Student: The site on the Rhodococcus CarD-like/TRCF RNAP-interacting domain-containing protein mixes a strand's polar backbone with greasy and charged side chains. How can a nanobody satisfy all three?

Target: MNLNIGDIFLYPHHGSVTVTKLTTRMFKDLPTEYVQFEVAQTGLSIEIPVAKAEALGVRNAISNDEVERVFDILRGPTVDDPSNWSRRYKANQEKLTVGGIFTVSEVIRDLMTRAQEKPLSAGEKRQLEHAMQLVISELVLAMKSDPDDTRRRIEEIYEPASTAAAATV

Starting nanobody: QVQLQESGGGLVQAGGSLRLSCAASGNTASLDKMGWYRQAPGKEREFVAGIDMRVPEYADSVKGRFTISRDNAKNTVYLQMNSLKPEDTAVYYCAALDEEEEIQYWGQGTQVTVSS

Here is the predicted structure of the unmutated complex.
Amino acid sequence: MNLNIGDIFLYPHHGSVTVTKLTTRMFKDLPTEYVQFEVAQTGLSIEIPVAKAEALGVRNAISNDEVERVFDILRGPTVDDPSNWSRRYKANQEKLTVGGIFTVSEVIRDLMTRAQEKPLSAGEKRQLEHAMQLVISELVLAMKSDPDDTRRRIEEIYEPASTAAAATV
Amino acid sequence: QVQLQESGGGLVQAGGSLRLSCAASGNTASLDKMGWYRQAPGKEREFVAGIDMRVPEYADSVKGRFTISRDNAKNTVYLQMNSLKPEDTAVYYCAALDEEEEIQYWGQGTQVTVSS
């Protein structure tokens, strides 16, 4: 992970952050590198050892190719789920906890697709909202887009086809 | 997901007093130390005062004039600044340290201006 002043990263639970300072300080008689981030939404500054950034979940914005792959996954067909509701729920929860952007996108696709057939449970609604917030925060950073527009773009994938009267062309 | 909210800054004449406060919210259980740093224009940020759970520490330049205290129930630290001097003019930053994770948090800062 390359950290340069002015670089923008995603910091878990804080959102978009900018590298504002890089310093070296002595810690237990060893030169230790530190990075300072500024949280865009709050102006809070967070300073951590560079070596801990990856373990704390700090990561680069996804590339344009990865943005396209997210949307390809969202538009793609649902893979067969475990037949048991409890197993599906636990699998989705694990994906949200440790999964990357592509795995979380699959949770959105699967839950949105199921919601077209019947109402989601309260637990499934919470999983969907969590997955949406994770993916939207990544896309907003990568595309420099508005969060509400980005959410709408995802939701439109699962809207029913337009009425036949509107689509007579 | 720690948040810091500073207040109490402002303009005061030399010899006057101000009280700063900083409230920490969110996931605050791991915050071991809280305190205040300051940065005057063109200078590096410098330590002013800090407190763990009960034991205060002060920079030499403010001993006897400034008092730090902490309300652990509210996760709030206060800095009582008495006998203010023009050289105390700076932006004062609340600082919070999670020693276990080596995470240092800084507030946005509050301006203190001491006129002669």

Tutor: Initially, binder Q104 and W106 form backbone hydrogen bonds with target E47 and S45, while CDR3 side chains reach the surrounding surface. Numbering is sequential along each chain, not an antibody scheme. Every structure and outcome here comes from computation, not an assay.

Student: Binder E101 and E102 form salt bridges with target K52, and Y105 lies against target L44 and I46. Would E101Y+E102F+Y105H bind any differently from the parent sequence, our best so far?

Tutor: Yes, far more weakly, the prediction says. No reliable placement emerges. Losing both charges may hurt, but this round cannot separate the mutations.

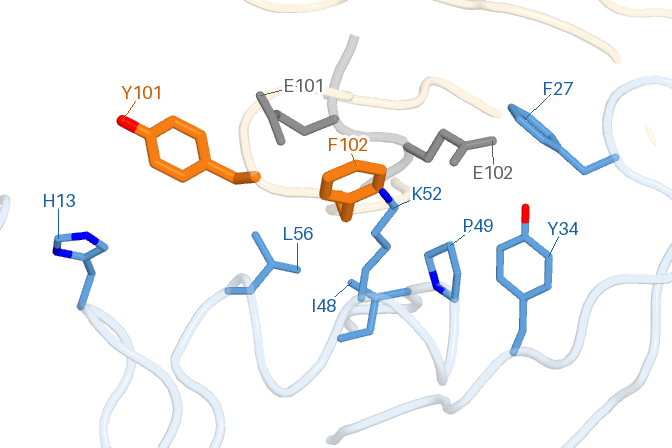
E101Y+E102F near target F27, P49 and K52, with old side chains gray, new ones orange and target residues blue. Only one of the repeated predictions is pictured each time, with dashes for its possible hydrogen bonds; the discussion ignores those that don't recur across predictions.

Student: Binder E102 also touches target F27 and P49. Does E102Y alone improve or worsen binding?

Tutor: It worsens predicted binding. The new contacts are uncertain; perhaps a ring adds bulk without repaying the lost salt bridge.

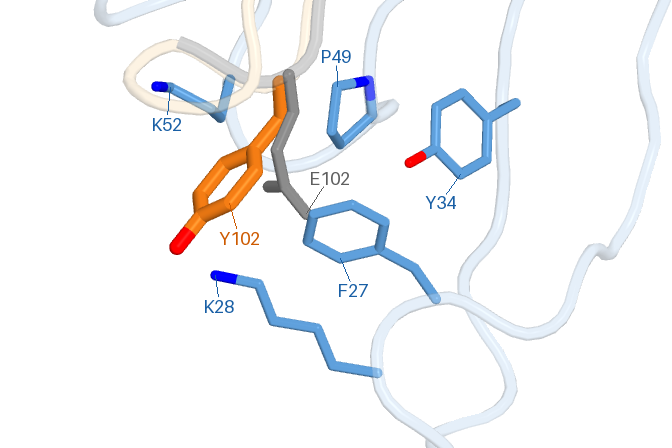
E102Y near target F27, P49 and K52.

Student: If Y105R replaces the ring on target L44 and I46, does binding suffer?

Tutor: Yes, modelled binding suffers greatly, and the binder's position is unresolved. A charged side chain probably suits those hydrocarbons poorly.

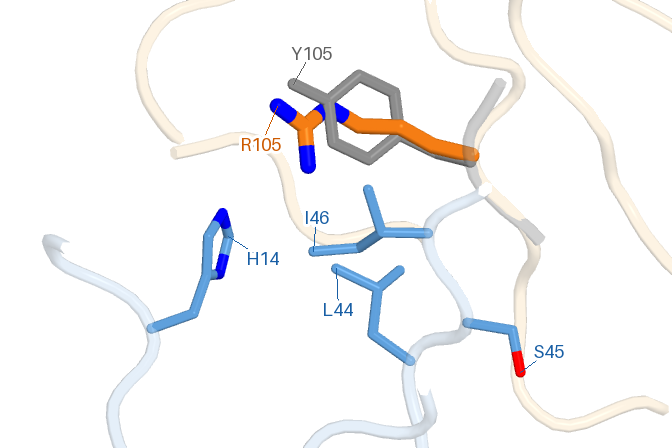
Y105R overlaid on the earlier pose, near target L44 and I46.

Student: E102G removes the side chain that meets target F27, P49 and K52. Would ordering it give me a better binder?

Tutor: Yes, a better one is predicted, and it becomes the parent sequence. G102's backbone hydrogen-bonds to target Y34, and binder W106 gains packing and a hydrogen bond with target E47, though binder E101 loses its backbone bond to K52. Glycine's flexibility may let the loop settle closer.

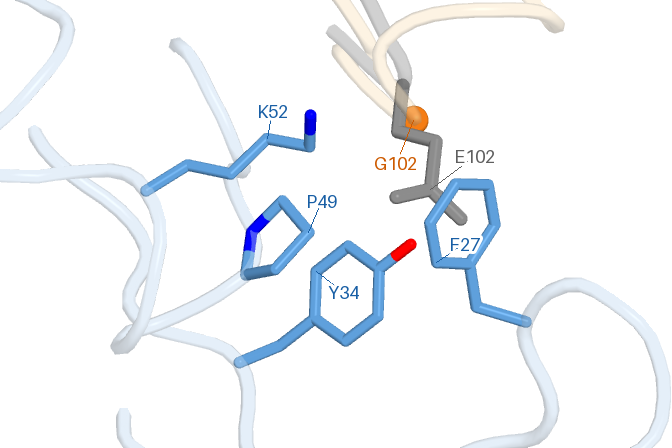
E102G near target F27, Y34 and K52.

Student: What does Y105I, replacing the tyrosine against target L44 and I46, do to binding?

Tutor: It sharply weakens predicted binding, leaving no dependable geometry. Greasiness alone seems insufficient; branched isoleucine cannot mimic a flat ring.

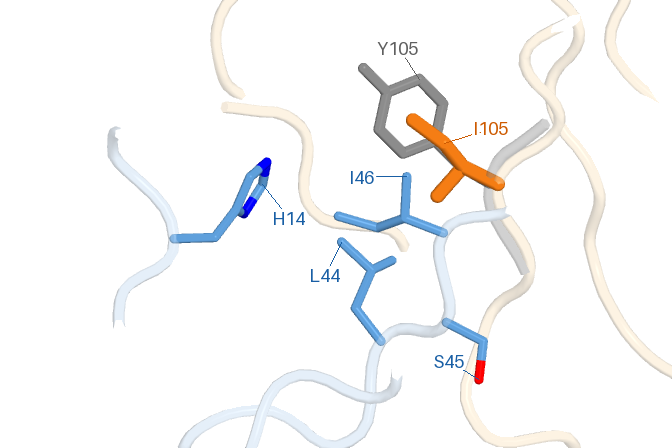
Y105I overlaid on the earlier pose, near target L44 and I46.

Student: Binder E100 and G102 bond through their backbones to target K28 and Y34, and I103 contacts target I48 and L56. Is E100R+G102N+I103V better, worse or the same?

Tutor: Much worse in the model, with no trustworthy contacts to inspect. Charge reversal, lost flexibility or a shorter hydrophobic side chain could each contribute.

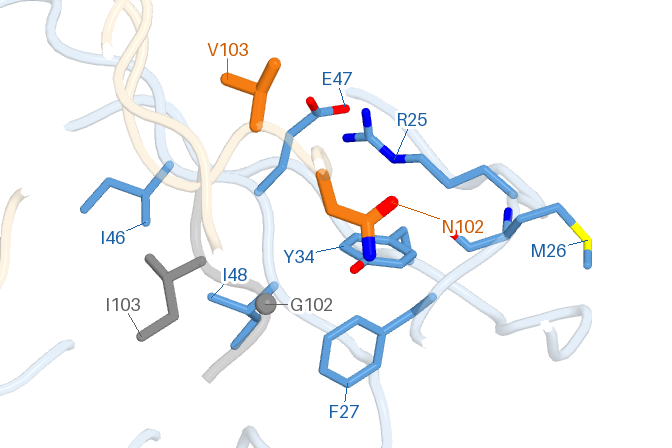
G102N+I103V overlaid on the earlier pose, near target Y34 and I48.

Student: E100Y+G102Y+Q104Y changes residues whose backbones bond to target K28, Y34 and E47, respectively. Would it bind any differently?

Tutor: Yes, it is expected to bind more weakly. Binder Y100 grazes target K52, Y102 rests on target F27 and P49, and Y104 keeps its backbone bond while reaching target R25 and Y34. Binder E101 regains its backbone bond. The lost bonds at 100 and 102 may outweigh these gains, but no mutation is isolated.

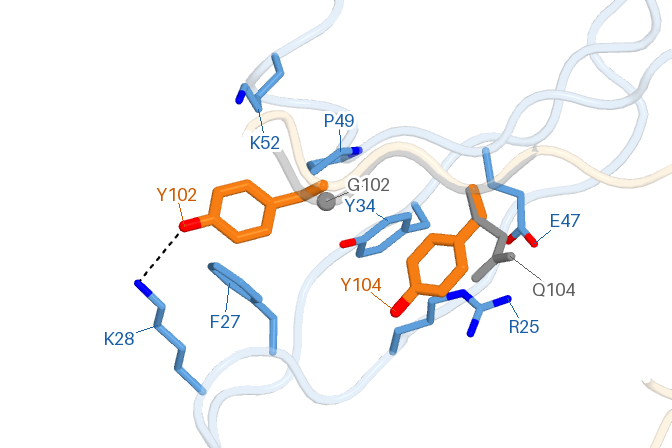
G102Y+Q104Y near target R25, F27, Y34 and P49.

Student: Can you tell me whether Y105D, at the contact with target L44 and I46, improves or worsens binding?

Tutor: It greatly worsens computed binding, and no clear arrangement emerges. Stripping water from a carboxylate beside hydrophobic residues is probably costly.

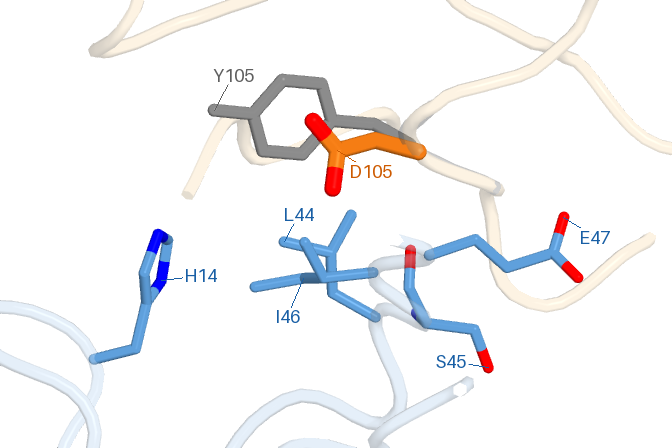
Y105D overlaid on the earlier pose, near target L44 and I46.

Student: Binder E99 skims target F27 and K28, while I103 and Y105 cover target I48, L56, L44 and I46. Would binding suffer with E99T+I103F+Y105L?

Tutor: Yes, severely, by prediction. The complex is too uncertain to interpret, though reshaping both hydrophobic contacts may spoil their fit.

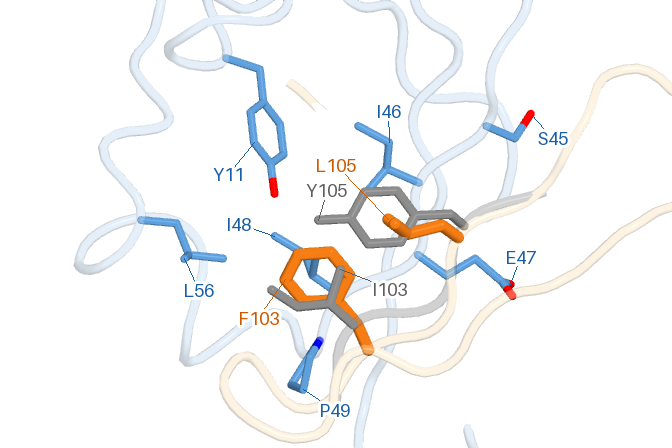
I103F+Y105L overlaid on the earlier pose, near target I46, I48 and L56.

Student: Binder E101 still pairs with target K52. Would ordering E101Y give me a better binder?

Tutor: No, a far worse one is predicted. Tyrosine only brushes target F27, P49, K52 and L56, apparently a poor substitute for the salt bridge.

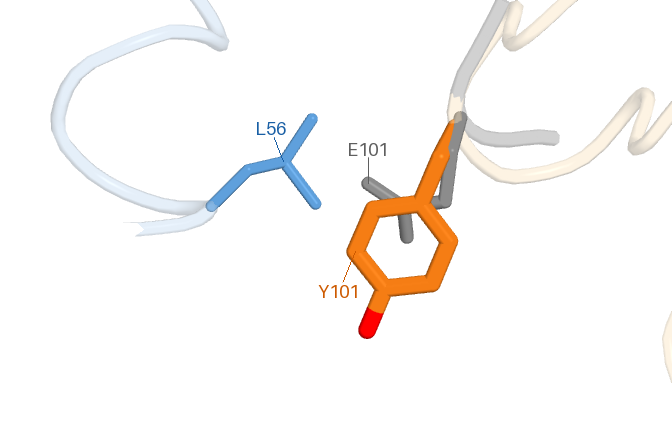
E101Y near target L56, with the old binder overlaid on the new pose.

Student: Binder I103 nestles against target I48 and L56. What does I103L do?

Tutor: It weakens modelled binding. Leucine keeps I48 but loses L56. The two side chains are isomers, so the position of the branch probably matters.

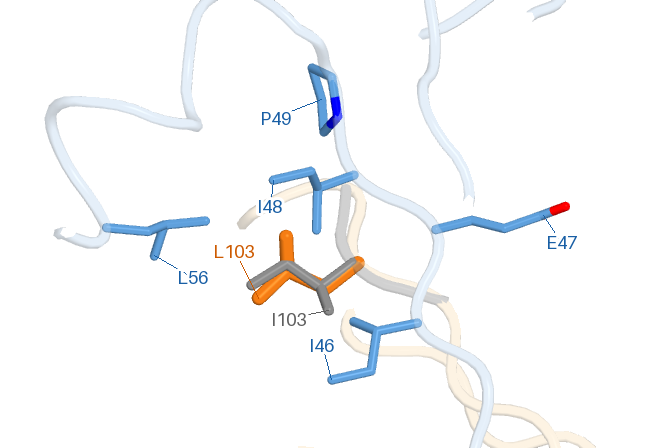
I103L near target I48 and L56.

Student: Is Y105L alone, replacing the ring beside target L44 and I46, better, worse or the same as the parent sequence?

Tutor: Far worse in the prediction, without a credible placement. Like isoleucine, leucine may lack the broad face or reach of tyrosine.

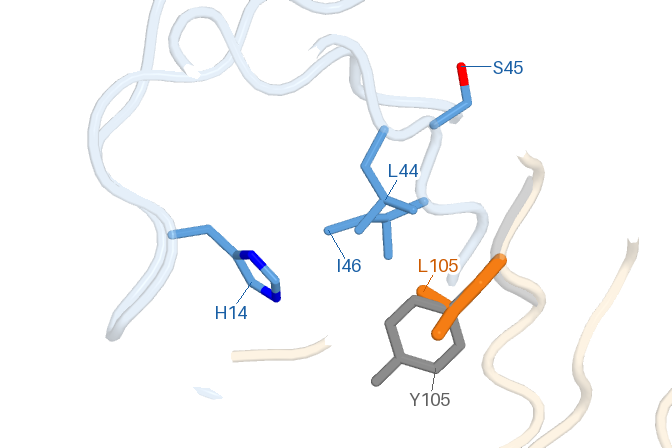
Y105L near target L44 and I46.

Student: Binder Q104 pairs backbones with target E47. Would Q104H bind any differently?

Tutor: Yes, more strongly as modelled, so it joins E102G in the parent sequence. The backbone bond persists, binder Q3 gains a hydrogen bond to target H14, and binder I103 loses target L56. These contacts do not clearly explain the gain.

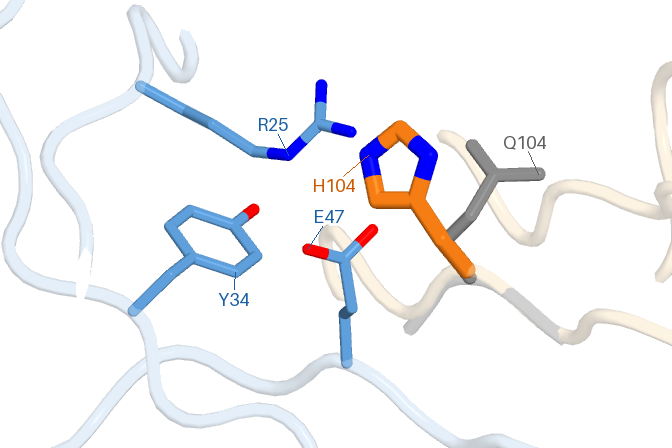
Q104H near target R25, Y34 and E47.

Student: Binder G102's backbone bonds to target Y34. Would binding suffer with G102L?

Tutor: Yes, predicted binding drops steeply. Leucine trades that bond for contact with target F27 and P49. Binder E101 recovers its backbone bond and I103 its L56 contact, but binder Q3 and E100 lose their bonds to target H14 and K28. A side chain here may force a less favorable loop shape.

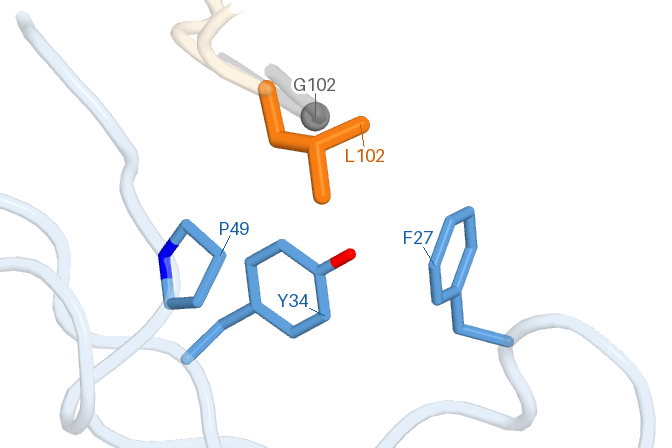
G102L near target F27, Y34 and P49.

Student: Binder K33, in CDR1, and L97, in CDR3, make no lasting target contact, while H104 pairs with target E47. Is K33R+L97A+H104Y better, worse or the same?

Tutor: Better by prediction, and all three carry forward. Binder R33 and A97 still lack steady contacts. Y104 keeps the backbone bond and lies against target R25 and Y34; binder E101 regains its backbone bond, while Q3 loses its bond to H14. A ring plausibly suits arginine and tyrosine neighbors, but the other mutations could contribute indirectly.

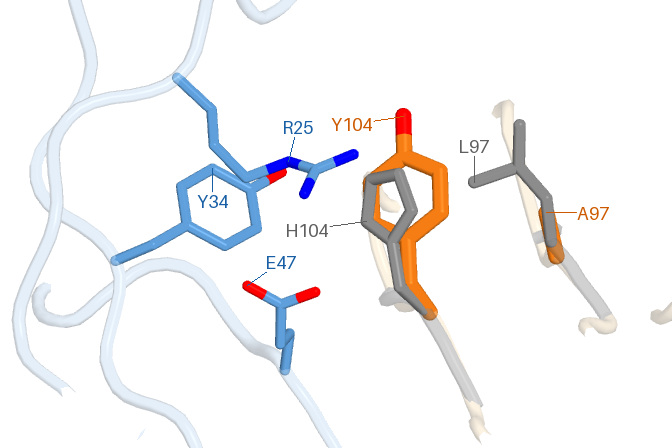
L97A+H104Y, shown with target R25, Y34 and E47.

Student: Where does that leave the design?

Tutor: The overall best carries K33R+L97A+E102G+Q104Y. It is predicted to bind far better than the start, with moderate confidence in its interface.

Its sequence: QVQLQESGGGLVQAGGSLRLSCAASGNTASLDRMGWYRQAPGKEREFVAGIDMRVPEYADSVKGRFTISRDNAKNTVYLQMNSLKPEDTAVYYCAAADEEEGIYYWGQGTQVTVSS

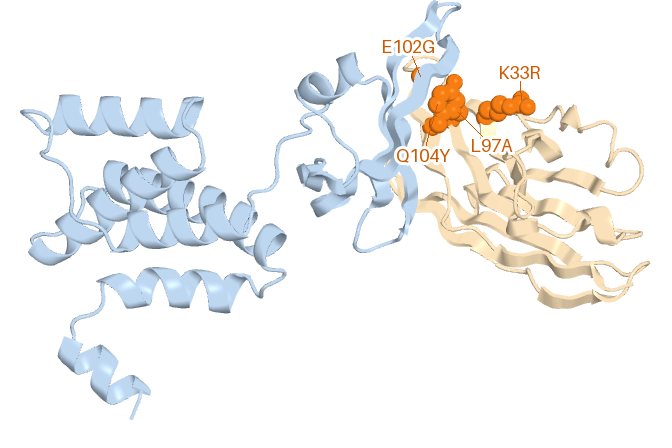
The final complex, with the target pale blue, the binder pale orange and side chains changed from the start as orange spheres.

Student: What does this target want from a binder?

Tutor: The predictions favor backbone pairing from binder positions 104 and 106 to target E47 and S45. Around that, they favor glutamate at 101 for target K52, glycine at 102 beside target Y34, isoleucine at 103 on target I48, and tyrosine at 105 over target L44 and I46. A ring suits 104, though tyrosine's gain appears only alongside other mutations. They disfavor losing the charge at 101, adding bulk at 102, reshaping 103, and putting charged or aliphatic residues at 105.